Nanobody design against a DUF3870 domain-containing protein from Staphylococcus felis

The site on this Staphylococcus felis DUF3870 domain-containing protein posed a mixed chemical problem. Its helices presented nonpolar side chains next to charges of both signs, and the adjoining loops were largely polar, so a nanobody had to cover greasy surface without stranding polar groups. All structures and binding effects described here were computed, not measured.

Target sequence: MRQEDQVYLIVVGFAHLPKGTPLYEVHKYIASVLKVNTNNHTIVDASFNYLLPLTNEFITTLIKNYKVTDGLEPISKIIEKHYVATEQKALIQSLNACFERYYEHCKKHKITFNH

Starting nanobody: QVQLQESGGGLVQAGGSLRLSCAASGSIDTDGRWGWYRQAPGKQREFVAISILSSTEYAGSVKGRFTISRDNAKNTVYLQMNSLEPEDTAVYYCNVINKGDSYWGQGTQVTVSA

Here is the predicted structure of the unmutated complex.
């Protein structure tokens, strides 16, 4: 095996916050940041702007070790059920943007999904 | 810190059942994520099932056959595996995410013969 266990990407996804909310008036958008291991396509760590430590911890707990190539739907269903917040949809969309950005990167660099 | 110990693996004929257990040696928050993953020889580790709060999710290949459950009093997660197929042969790993930190067990071998 080569030294591929050190190949990580930082992937950033954005979504617009709902207009007329306090966060929108200051920032306009929410960002999800994922650290992904490109050897096995798994999320190693995550960070989110404007989430409090408790919320950041919950979402990170939910998605860590998740394989990006399996799609977001199982995670989004859990967020929809357990995360009651005005930015819920924006958070889900920013996570989806991360997944799509990762797919685009893999396609551009001919990194295969080991299905 | 948290240490995980899987048990319940073994050899079983196709169509049979096994129940895996994973006991944690530390406090897991009520919103911690428990999960099962598996790795067949020559393949990458793949998702099998997760349990968090009142939610469970399964890989498509095991949905309807496998059931994840928890016993919080025993600090233990289970994987009931029914209608086993040779394709289910793998080392099964317990995974816990607690307060954002990931913990893995050493794995237990499951072998399904035709």
């Amino acid at each position: 095996m080569r030294q591929e266990d050190q190949v990580y990407l930082i992937v950033v996804g954005f979504a617009h916050l709902p207009k007329g909310t306090p966060l929108y008036e200051v920032h306009k958008y929410i960002a999800s940041v994922l650290k992904v291991n490109t050897n096995n396509h798994t999320i190693v760590d995550a960070s989110f702007n404007y989430l409090l430590p408790l919320t950041n911890e919950f979402i990170t707990t939910l998605i860590k070790n998740y394989k990006v190539t399996d799609g977001l739907e199982p995670i989004s269903k859990i967020i929809e059920k357990h995360y009651v917040a005005t930015e819920q949809k924006a958070l889900i969309q920013s996570l989806n943007a991360c997944f799509e950005r990762y797919y685009e990167h893999c396609k551009k660099h001919k990194i295969t999904f080991n299905h | 810190q948290v240490q995980l110990q899987e048990s319940g693996g073994g050899l079983v004929q196709a169509g049979g059942s096994l129940r895996l257990s994973c006991a944690a040696s530390g406090s897991i928050d009520t919103d911690g994520r428990w999960g099962w993953y598996r790795q067949a020889p020559g393949k990458q580790r793949e998702f099998v099932a997760i349990s968090i709060l009142s939610s469970t999710e399964y890989a498509g290949s095991v949905k309807g056959r496998f059931t994840i459950s928890r016993d919080n009093a025993k600090n233990t997660v289970y994987l009931q595996m029914n209608s086993l197929e040779p394709e289910d042969t793998a080392v099964y790993y317990c995974n816990v995410i607690n307060k954002g930190d990931s913990y893995w067990g050493q794995g237990t071998q499951v072998t399904v013969s035709a």

Numbering runs sequentially along each chain rather than by an antibody scheme. Each variant carried one replacement in the nanobody and was compared with the template, the best design up to that point.

Variant 1. With L53P in CDR2, predicted affinity fell sharply. Leu53 had packed against the target's Phe58 and His82, whereas the proline variant could not be placed reliably. Proline has a short reach and restricts the backbone, so it may have distorted the loop.

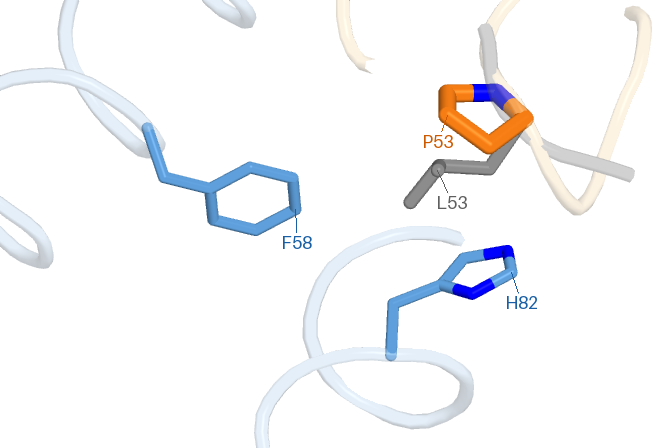
L53P laid onto the earlier pose near target Phe58 and His82, with the old side chain gray, the new one orange and target residues blue. In every panel, a dashed line is a polar contact in that particular model; some don't hold up in repeat predictions, and the text doesn't count them.

Variant 2. D31L in CDR1 came out ahead in the prediction and entered the template. Asp31 had only grazed the target's Phe58 and Thr61; leucine brushed these and Leu54. With contacts so light, the gain may have come from removing a charge beside nonpolar surface.

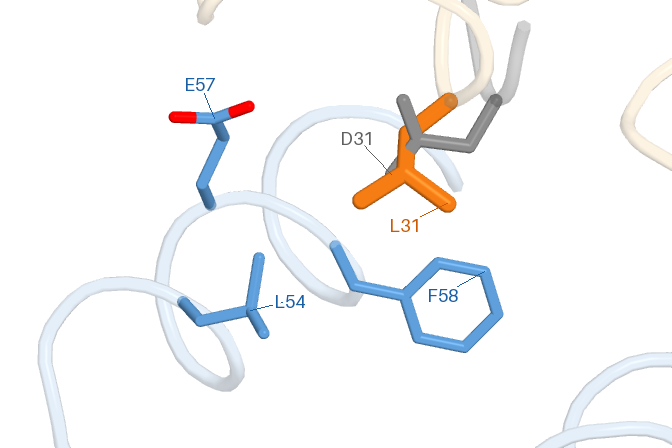
D31L beside target Leu54, Glu57 and Phe58.

Variant 3. The predicted effect of N95K in CDR3 was strongly negative. Asn95 had hydrogen-bonded to the target's Asn65, and with lysine no dependable pose emerged. A long, charged chain probably fitted poorly where a compact amide had sat.

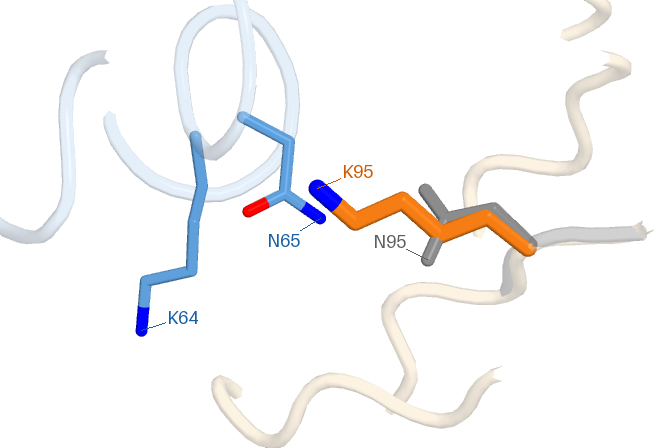
N95K laid onto the earlier pose near target Lys64 and Asn65.

Variant 4. L53K in CDR2 finished far behind in the prediction. Leucine's packing on the target's Phe58 and His82 gave way to an uncertain pose, suggesting that this aromatic patch could not accommodate a charged tip.

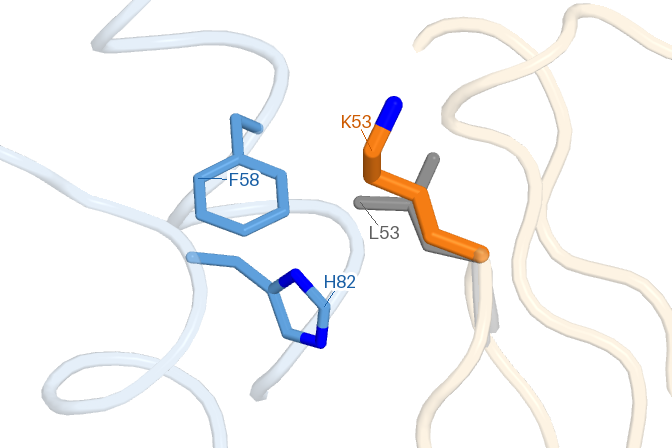
L53K with target Phe58 and His82.

Variant 5. On making S102Y in CDR3, the modelled interface deteriorated badly. Serine's hydrogen bond to the target's Asn65 became ring packing on Lys64 and Asn65. The nanobody also lost hydrogen bonds from Tyr37 and Asn95 to Asn65, and its Glu57 lost a salt bridge to target Lys77. The bulky ring seemingly disrupted a polar network.

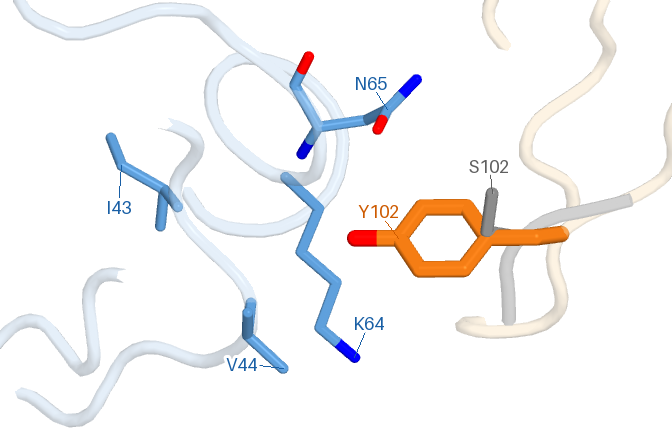
S102Y among target Ile43, Val44, Lys64 and Asn65.

Variant 6. D29N in CDR1 left predicted affinity about level, and the template stayed. Asp29 had lain near the like-charged target Glu57, to which asparagine formed a hydrogen bond. Nanobody Leu31 gained packing on Leu54, but losses may have offset this: Arg33's packing on target Leu62, and the bonds from Tyr37 and Asn95 to target Asn65.

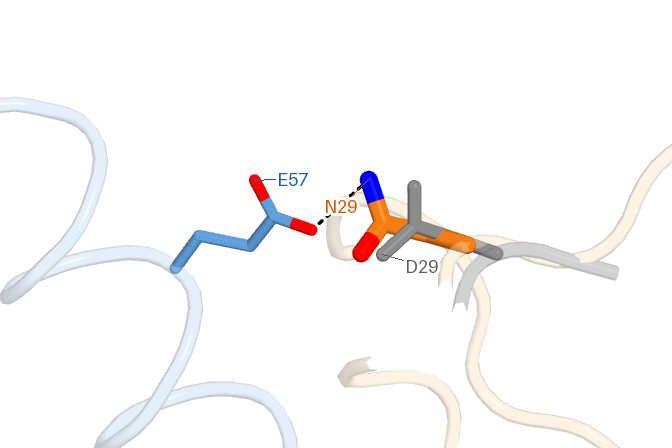
D29N opposite target Glu57.

Variant 7. Predicted affinity dropped steeply with I52T in CDR2. Ile52 had rested on the target's Phe58 and Ile78, and the threonine variant found no convincing pose. Threonine is also branched, but smaller and polar, and probably covered this hydrophobic patch poorly.

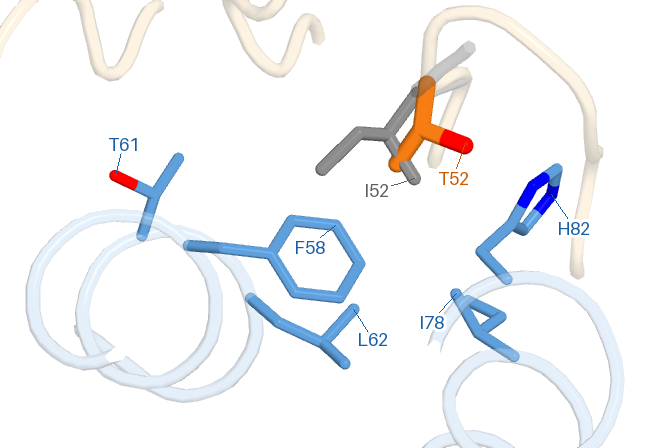
I52T laid onto the earlier pose near target Phe58, Thr61, Leu62, Ile78 and His82.

Variant 8. The modelled interface improved with E57L in CDR2, which was carried forward. The nanobody's glutamate had packed on target Pro74 and Ile78 and formed a salt bridge with Lys77; leucine packed on Tyr66 and Pro74. In CDR1, Leu31 gained packing on target Leu54 and Arg33 shifted from Leu62 to Thr61, while framework Tyr37 and Gln44 lost hydrogen bonds. Nonpolar contact was apparently worth more here than the salt bridge.

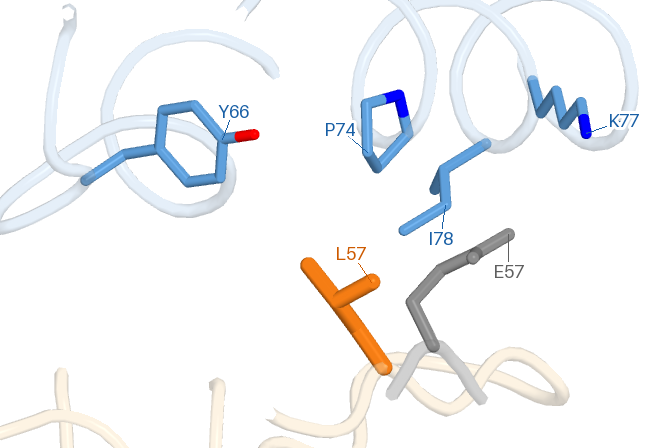
E57L among target Tyr66, Pro74, Lys77 and Ile78.

Variant 9. L57K, at the same position, had a negative predicted effect. Lysine kept the contact with target Pro74 but lost Tyr66, and the new packing by nanobody Leu31 and Arg33 disappeared. Hydrogen bonds regained by Gln44 and Asn95 did not make up the difference. Leucine had now outperformed both charges, pointing to a hydrophobic preference.

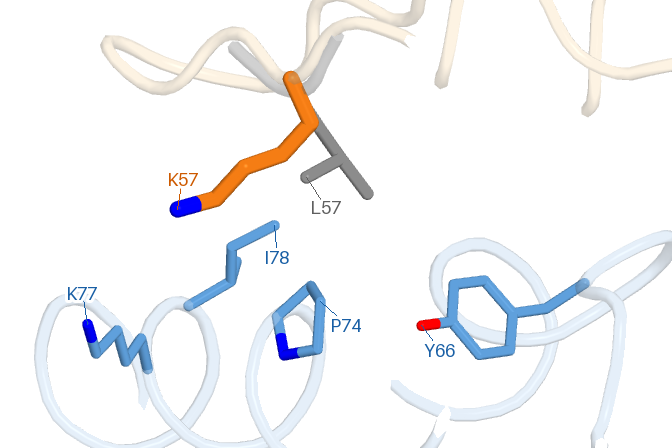
L57K among target Tyr66, Pro74, Lys77 and Ile78.

Variant 10. For L53V in CDR2, the predicted effect was roughly neutral, and leucine was retained. Valine still packed on target His82 but no longer on Phe58. Nanobody Gly100 gained a backbone hydrogen bond to target Thr61, while Leu31 and Arg33 lost contacts. Set beside proline and lysine, this suggested that an ordinary aliphatic side chain mattered more than its length.

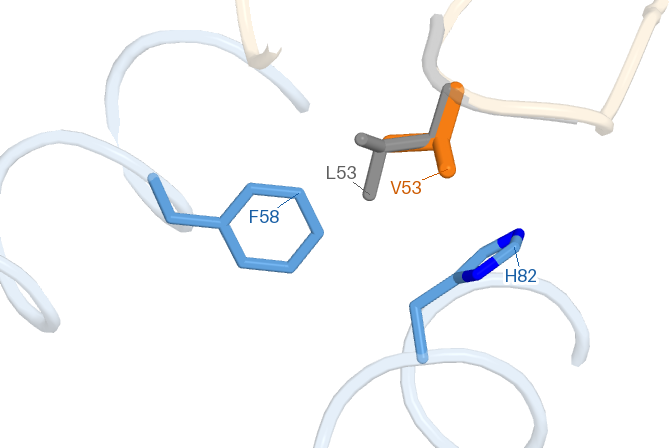
L53V beside target Phe58 and His82.

Variant 11. R33Q in CDR1 came out behind in the prediction. Arg33 had hydrogen-bonded to the target backbone at Thr61, Leu62 and Lys64 and packed on Thr61; glutamine kept only the first two bonds. Nanobody Ser54 also lost its bond to target Lys81, although Asn95 regained one to Asn65. Arginine's reach and multiple donors probably suited these backbone carbonyls near a helix end.

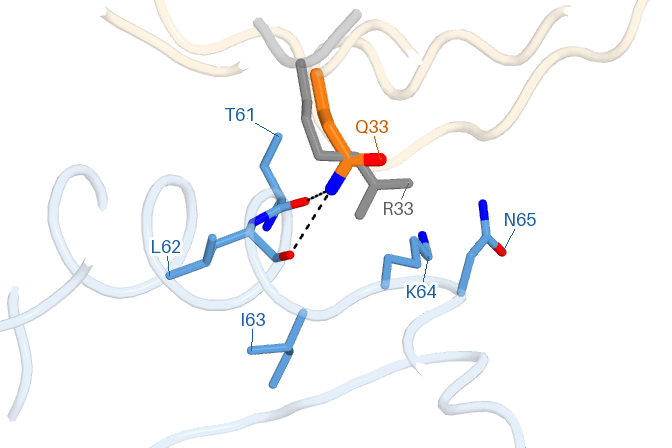
R33Q beside target Thr61 through Asn65.

Variant 12. R33E brought a severe fall in predicted affinity. In place of arginine's backbone bonds and packing, there was no trustworthy pose. Unlike arginine or glutamine, a charged glutamate side chain cannot donate hydrogen bonds, and it would be expected to repel the carbonyl oxygens.

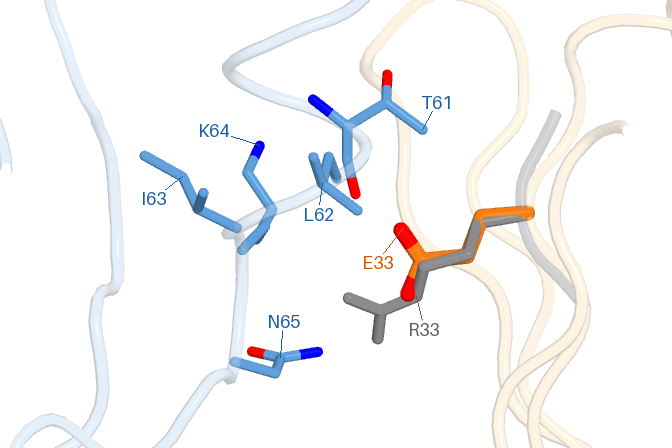
R33E laid onto the earlier pose near target Thr61 through Asn65.

Variant 13. With N95R in CDR3, the modelled interface deteriorated greatly, and the pose became unreliable. Asn95 made only marginal contact with target Asn65 in this template, so a lost hydrogen bond could hardly explain the result. As with lysine, added length or positive charge was the likelier cause.

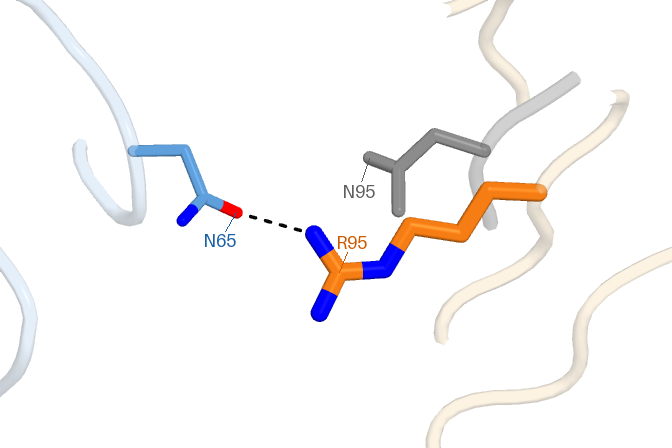
N95R near target Asn65.

Variant 14. Predicted affinity rose with I97V in CDR3, giving a new template. Both side chains packed on target Thr61 and Lys64, so the local contacts did not explain the gain. Elsewhere, nanobody Arg33 gained packing on target Leu62, as did Ile52 on Ile78, and Gln44 recovered its backbone bond to Asn39. Leu31's packing on Leu54 and Arg33's bond to Thr61 were lost. The smaller residue may have let the nanobody settle differently.

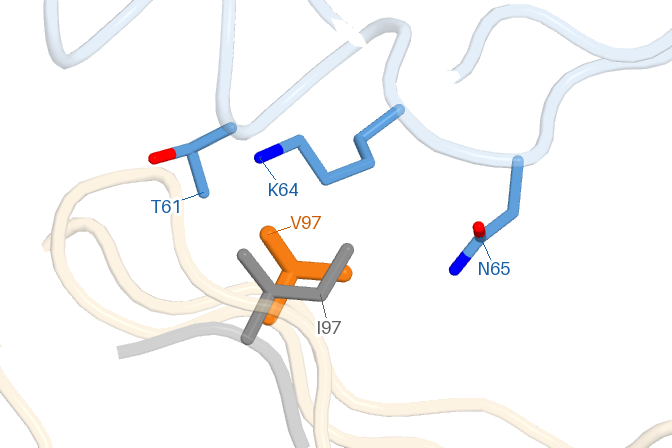
I97V beside target Thr61, Lys64 and Asn65.

Variant 15. G32E in CDR1 had a large negative predicted effect. Glycine and glutamate alike only skimmed target Thr61, but in CDR3, Gly100 lost its backbone bond to that residue and Ser102 its packing on target Lys64. The loop may have needed glycine's flexibility or lack of bulk.

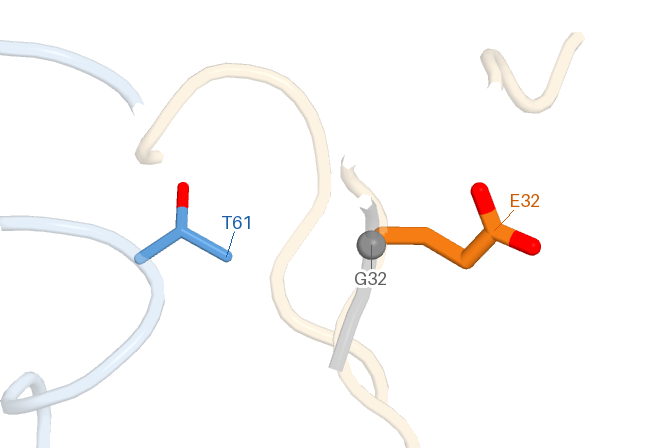
G32E next to target Thr61.

Variant 16. V97F in CDR3 fell behind in the prediction. Phenylalanine packed on target Thr61 and Lys64 as valine had, but the gains and losses described for variant 14 were reversed. This supported the inference that bulk here altered how the whole nanobody sat.

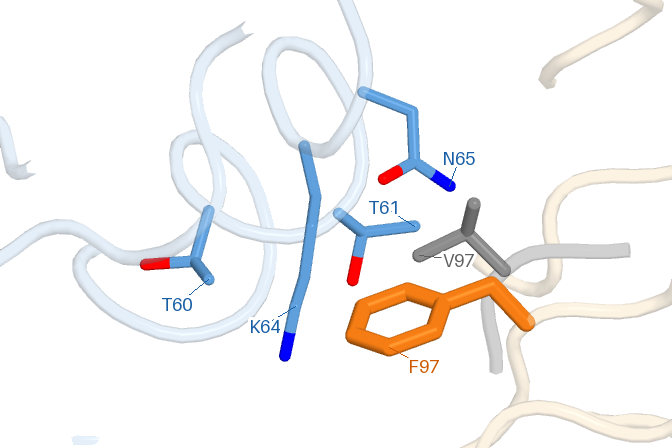
V97F beside target Thr60, Thr61, Lys64 and Asn65.

The best design was variant 14, which carried D31L, E57L and I97V. It came out far ahead of the starting nanobody in the prediction, with moderate confidence in its modelled interface.

Final nanobody: QVQLQESGGGLVQAGGSLRLSCAASGSIDTLGRWGWYRQAPGKQREFVAISILSSTLYAGSVKGRFTISRDNAKNTVYLQMNSLEPEDTAVYYCNVVNKGDSYWGQGTQVTVSA

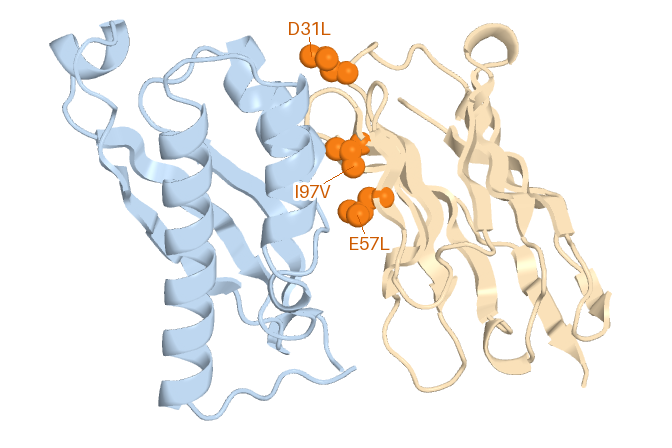
The final complex, with the target pale blue, the nanobody pale orange and side chains that differ from the start as orange spheres.

The predictions favored aliphatic side chains over the target's nonpolar surface: nanobody Leu31 on Phe58, Ile52 on Phe58, Leu62 and Ile78, leucine or valine at 53 against His82, and Leu57 on Pro74. Along the target's stretch from Thr61 to Asn65, they favored Arg33 as a donor to the backbone, surrounded by compact residues: Gly32, Asn95, Val97 and Ser102. Hydrogen bonds from nanobody Gln44, Ser54, Ser55 and Gly100 also featured in the final model, but those positions were not varied.

The predictions argued against charge at nanobody positions 31, 53 and 57, threonine at 52, proline at 53, glutamate at 32 or 33, long basic side chains at 95, and aromatic rings at 97 or 102.